User: The surface this nanobody covers takes in the N-terminal stretch and neighbouring helices of its target, large ribosomal subunit protein uL29c from Nemaliophycidae.

The target sequence is: MKILSSSTIRTLDSKQIQVEIVNLKKILFDFRLKQATRQSIKPHLIQMYKRQLARVMTIEHQQNIGKNLST

The starting nanobody is: QVQLVESGGGSVQAGGSLRLSCAASGSISSIRTMAWFRQAPGKGREGVAVIDINGNYVDAVKGRFTISQDNAKNTLYLQMNSLKPEDTAMYYCAAAGLLFAPGSGYSDENFLYWGQGTQVTVSS

How does the binder sit there?

Expert: CDR3 runs alongside the target's N-terminal stretch and reaches the helix carrying Met48, Tyr49 and Gln52, while CDR1 meets the helix carrying Glu20, Asn23 and Ile27. Numbering is sequential along each chain, not by an antibody scheme. All the structures and outcomes are computed, and no experiment supports them.

User: The starting design is the baseline. What does serine 30 to histidine do in CDR1?

Expert: The mutant is predicted to bind worse. The binder's Ser30 rests against the target's Asn23 and Ile27, whereas the histidine version has no reliable placement. A ring may be too large so close to the helix.

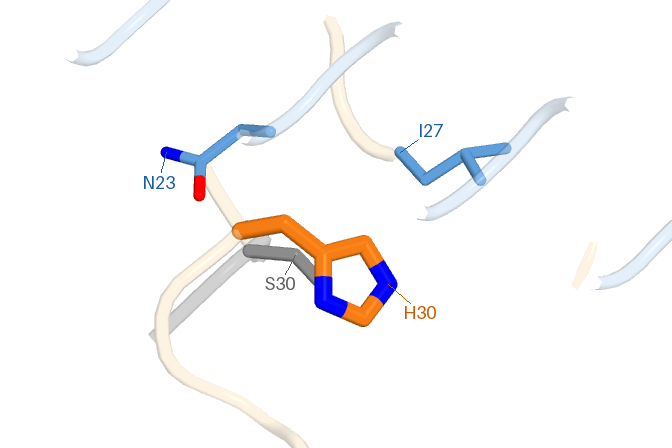
Serine 30 to histidine, overlaid on the baseline pose near Asn23 and Ile27, with the old side chain gray, the new one orange and target residues blue. Throughout, dashed lines are the polar contacts of just the one model drawn; the description keeps to bonds found in a majority of the models.

User: And leucine 98 to histidine, in CDR3?

Expert: It is inferior by the score. Leu98 nestles among the target's Ile3, Met48, Tyr49 and Gln52, and with histidine the predicted pose becomes uncertain. That largely nonpolar patch plausibly suits an aliphatic side chain better than a polar ring.

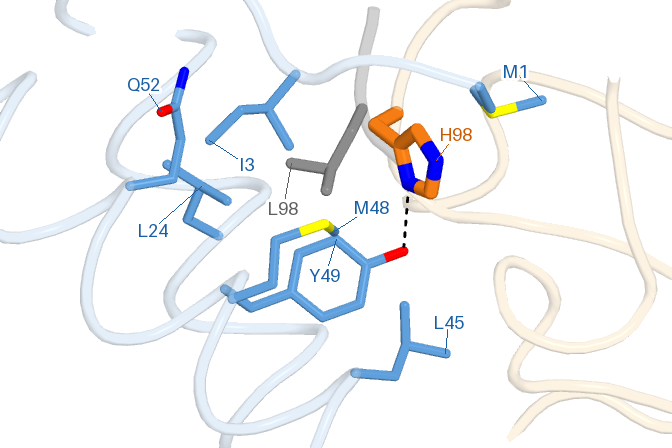
Leucine 98 to histidine, with target residues including Ile3, Met48, Tyr49 and Gln52.

User: What about serine 30 to asparagine, glycine 97 to proline, leucine 98 to glycine and tyrosine 113 to histidine together?

Expert: That mutant is a far poorer predicted binder, with no dependable pose. In the baseline, Ser30 and Leu98 make the contacts already described, Gly97's backbone hydrogen-bonds to the target's Tyr49, and Tyr113 grazes the target's Ile27 and Asp30. Proline constrains the backbone and glycine removes a nonpolar side chain, but no single edit can be blamed.

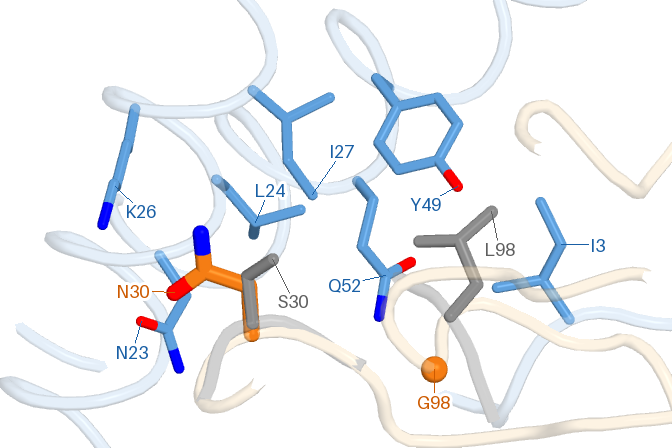
Leucine 98 to glycine and serine 30 to asparagine, overlaid on the baseline pose near Asn23, Ile27, Tyr49 and Gln52.

User: How does asparagine 110 to aspartate fare in CDR3?

Expert: It is about level by the score, so the baseline stays. Asn110 lies against the target's Met1 and Met48. Aspartate keeps the Met1 contact and hydrogen-bonds to that residue's backbone and to His44, but gives up Met48. The binder's Ser104 also shifts from Met1 to Lys2, and its Gly105 pairs with Met1's backbone. The gains and losses may cancel.

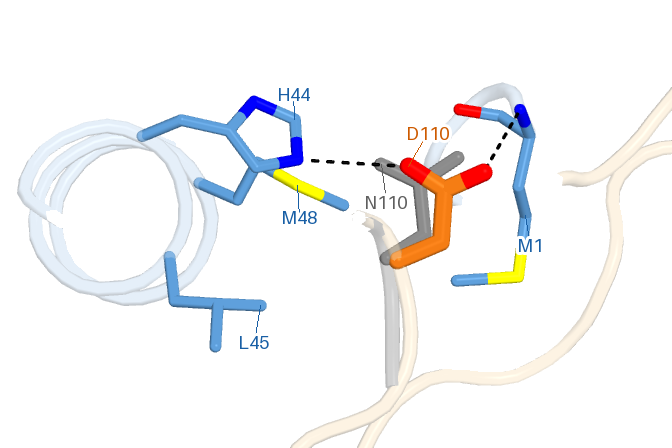
Asparagine 110 to aspartate, with Met1, His44, Leu45 and Met48.

User: What happens with alanine 96 to phenylalanine?

Expert: Predicted binding is worse. Ala96, in CDR3, only brushes the target's Tyr49. A larger side chain could in principle extend that contact, but the mutant cannot be placed with confidence, which suggests there is little room for a ring.

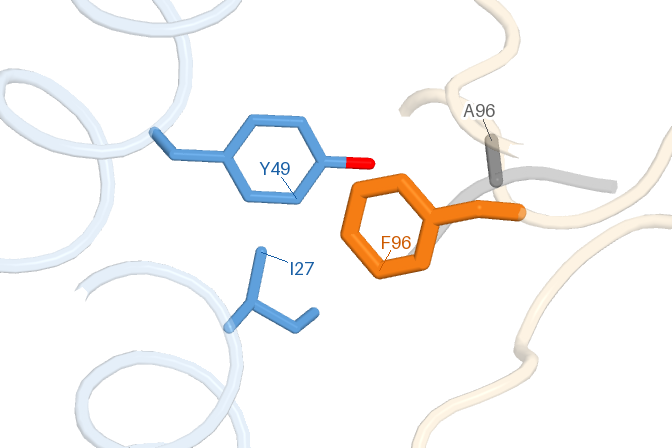
Alanine 96 to phenylalanine, overlaid on the baseline pose beside Ile27 and Tyr49.

User: And leucine 98 to tyrosine?

Expert: This is a poorer predicted binder. Leucine's fit against the target's Ile3, Met48, Tyr49 and Gln52 gives way to an unresolved pose. As with histidine, a flat ring bearing a polar group seems ill suited to the site.

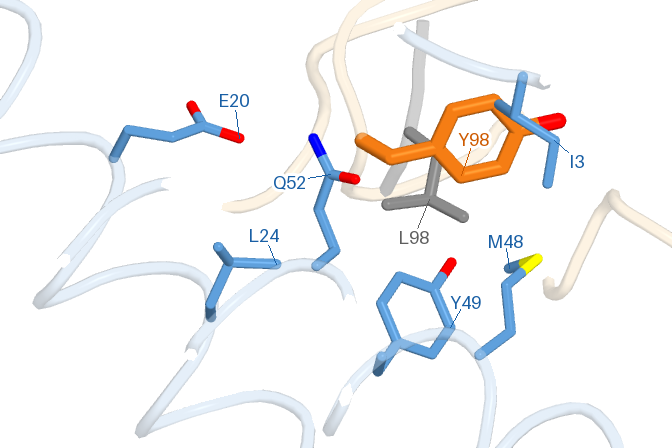
Leucine 98 to tyrosine, with target residues including Ile3, Leu24, Met48, Tyr49 and Gln52.

User: Further along CDR3, what does alanine 101 to arginine do?

Expert: By the score, it is inferior. Ala101 touches the target's Lys2, and their backbones are hydrogen-bonded. No trustworthy pose emerges with arginine, whose bulk, or positive charge near that lysine, may be the trouble.

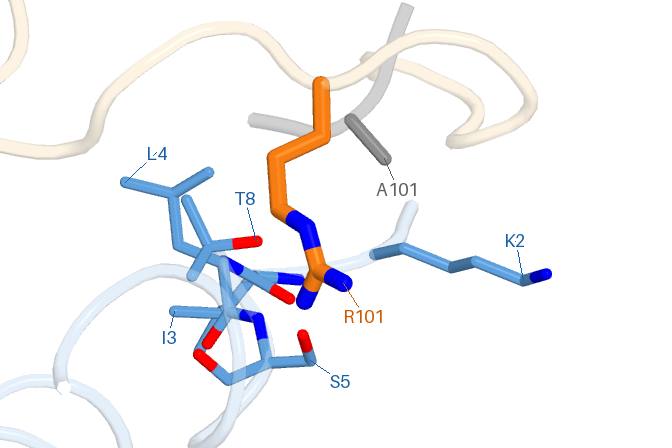
Arginine in place of alanine 101, overlaid on the baseline pose near Lys2, Leu4, Ser5 and Thr8.

User: What about glutamate 109 to aspartate, in the same loop?

Expert: Predicted binding is essentially unchanged, and the edit is not kept. Glu109 skims the target's Lys42, His44 and Leu45. The shorter aspartate forms a salt bridge with Lys42, leans on His44 and hydrogen-bonds to it through its own backbone. These contacts bring no clear benefit, perhaps because polar groups there interact just as well with water.

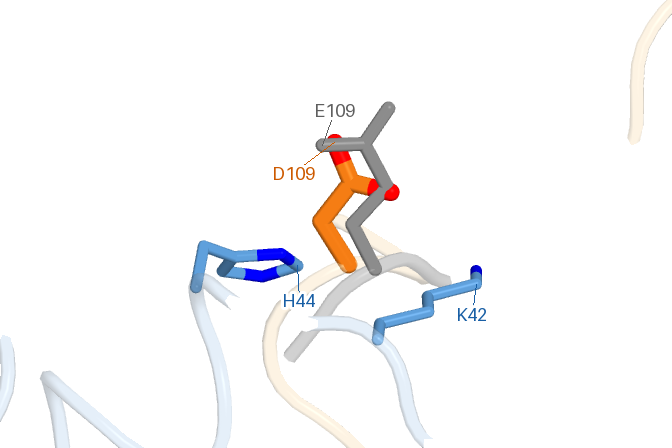
Glutamate 109 to aspartate, with Lys42 and His44.

User: And glycine 97 to leucine?

Expert: The mutant is predicted to bind worse. Gly97 hydrogen-bonds to the target's Tyr49 through its backbone, and the leucine version has no settled position. That close approach may depend on glycine's small size or flexibility, which would also fit the mutant containing proline here.

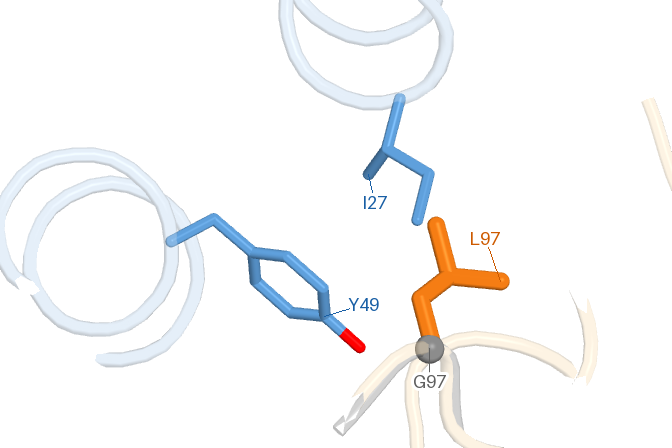
Glycine 97 to leucine, overlaid on the baseline pose beside Ile27 and Tyr49.

User: How does asparagine 110 to tryptophan compare?

Expert: It roughly ties with the baseline by the score and is not carried forward. Tryptophan keeps asparagine's contacts with the target's Met1 and Met48 and adds Ile3. Meanwhile the binder's Arg32 takes over from Ser30 against the target's Asn23. Position 110 appears to tolerate quite different side chains.

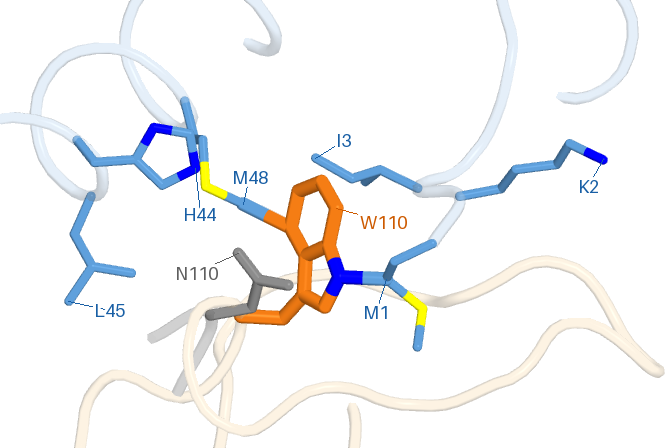
Asparagine 110 to tryptophan, with target residues including Met1, Ile3 and Met48.

User: What does alanine 101 to glutamate do?

Expert: It gives a better predicted binder, which becomes the baseline. Glutamate retains alanine's backbone bond and contact with the target's Lys2, reaches Leu4, and hydrogen-bonds to both the backbone and side chain of Ser5. The binder's Leu98 loses touch with the target's Ile3. A carboxylate can accept hydrogen bonds from backbone amides and hydroxyls, which arginine cannot, and that probably explains the contrast.

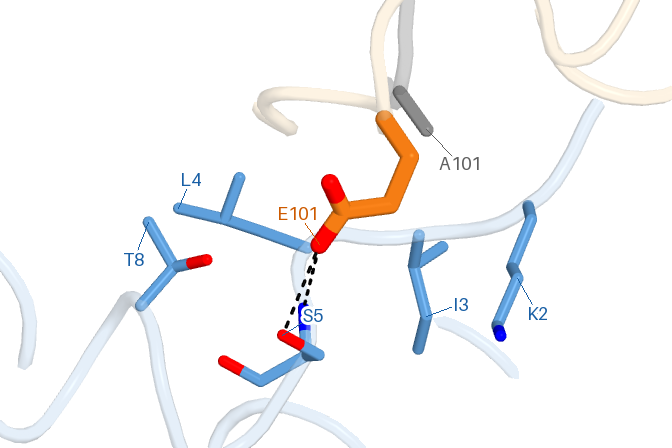
Alanine 101 to glutamate, with Lys2, Ile3, Leu4, Ser5 and Thr8.

User: On that baseline, what about asparagine 54 to tyrosine, leucine 98 to valine, tyrosine 106 to phenylalanine and asparagine 110 to aspartate?

Expert: The combination is superior by the score, and all four edits enter the baseline. In CDR2, Asn54 has no lasting contact, whereas Tyr54 lies against the target's Leu12, Gln16 and Glu20 and hydrogen-bonds to Glu20. Val98, still aliphatic, keeps the target's Tyr49 and Gln52 but loses Met48. Phe106, like the tyrosine, scarcely reaches the target's Met1. Asp110 keeps Met48 and adds a hydrogen bond to Met1's backbone.

Elsewhere, the binder's Leu99 gains contact with Glu20, while its Gln1, Phe100 and Glu101 lose their links to the target's Asp30, Ile3 and Leu4, respectively. Tyr54's new footing is a plausible contributor, especially as Asp110 alone is neutral on the starting design, but the credit belongs to the set.

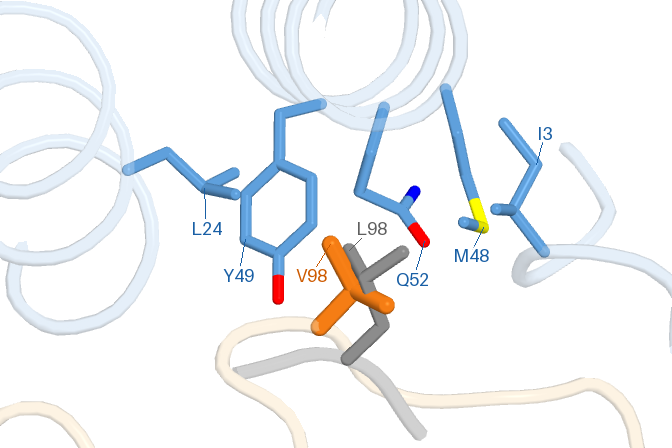
Leucine 98 to valine, with Ile3, Leu24, Met48, Tyr49 and Gln52.

User: And glycine 103 to serine, in CDR3?

Expert: That mutant is predicted to bind far worse. Neither residue holds a contact with the target. The binder's Glu101 trades its packing with the target's Lys2 for Leu4, Arg32 settles against Glu20, and Gly97 gains a backbone hydrogen bond to Asn23. These shifts do not explain so large a drop. The loop may need a backbone shape that glycine adopts more easily.

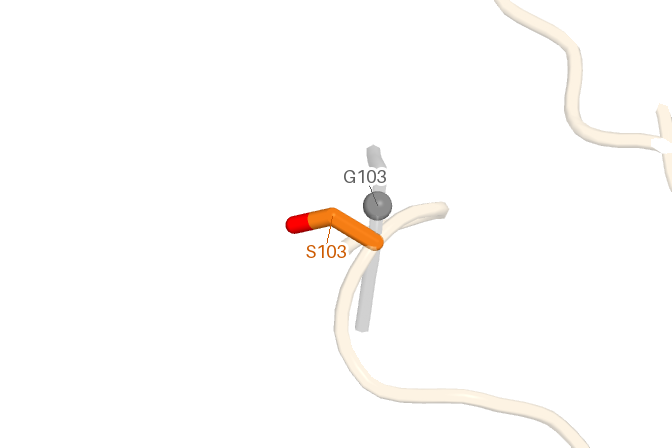
Glycine 103 to serine, with no target residue near enough to be drawn.

User: What comes of phenylalanine 111 to valine?

Expert: It is markedly inferior by the score. Phe111, in CDR3, presses against the target's Met1, while valine makes only glancing contact with Leu45. The binder's Phe100 and Asp110 also both lose the target's Met48. The ring therefore seems both to cover Met1 and to brace its neighbours.

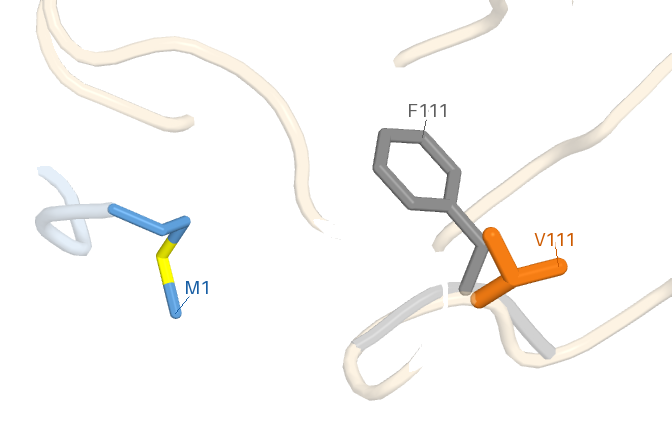
Phenylalanine 111 to valine, with Met1.

User: What about glutamate 101 to tyrosine?

Expert: The result is a much poorer predicted binder. In this baseline, Glu101 pairs with the target's Lys2 backbone and hydrogen-bonds to Ser5 and Thr8. With tyrosine, no convincing pose is found. Like arginine, it is bulky and lacks the carboxylate that appears to suit this site.

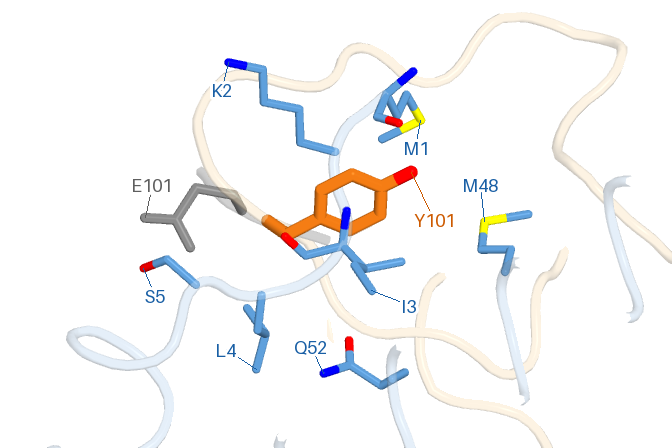
Glutamate 101 to tyrosine, overlaid on the baseline pose near Lys2, Ile3, Leu4 and Ser5.

User: And isoleucine 53 to lysine, in CDR2?

Expert: This mutant is predicted to bind better and becomes the baseline. Ile53 is only just in reach of the target's Glu20, and lysine makes no persistent contact, so the contacts do not account for the gain. Longer-range attraction to Glu20 is possible, but no salt bridge appears.

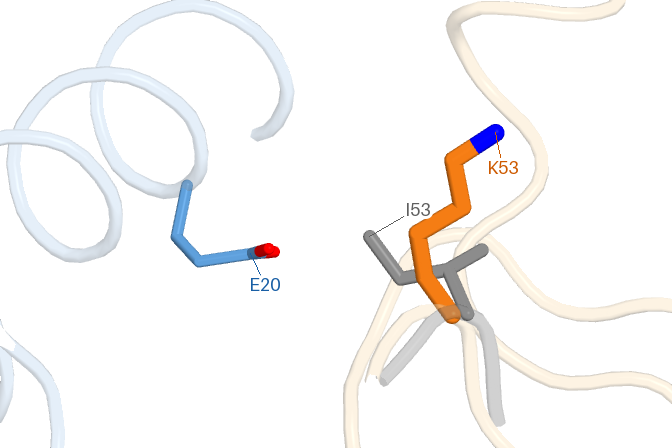
Isoleucine 53 to lysine, with Glu20.

User: Which design is best overall?

Expert: That baseline, which carries Lys53, Tyr54, Val98, Glu101, Phe106 and Asp110. It is far superior to the start by the score, although confidence in its predicted interface is only moderate.

Its sequence is: QVQLVESGGGSVQAGGSLRLSCAASGSISSIRTMAWFRQAPGKGREGVAVIDKYGNYVDAVKGRFTISQDNAKNTLYLQMNSLKPEDTAMYYCAAAGVLFEPGSGFSDEDFLYWGQGTQVTVSS

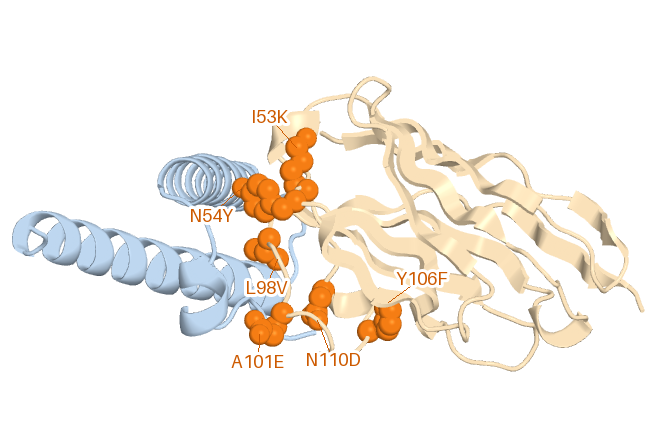
The final complex, with the target pale blue, the binder pale orange and the side chains that differ from the start as orange spheres.

User: So what does this target want from a binder?

Expert: The predictions favor a CDR3 that follows the target's N-terminal stretch, with the backbones of binder positions 99 and 101 bonded to Leu4 and Lys2. They prefer glutamate at 101, reaching the target's Ser5 and Thr8, and phenylalanine at 111, covering Met1 together with the binder's Phe100. Against the target's Tyr49 and Gln52, they favor glycine at 97 and an aliphatic leucine or valine at 98.

At the target's Glu20, the binder's Arg32 supplies a salt bridge and Tyr54 adds packing and a hydrogen bond, though neither is tested alone. Lysine is favored over isoleucine at 53, for unclear reasons. Positions 109 and 110 tolerate the single edits tried, without a clear gain from new contacts.

The predictions argue against bulky side chains at binder positions 30, 96 and 97, histidine or tyrosine at 98, arginine or tyrosine at 101, and shrinking Phe111 to valine. They also favor keeping Gly103, even though it has no steady hold on the target.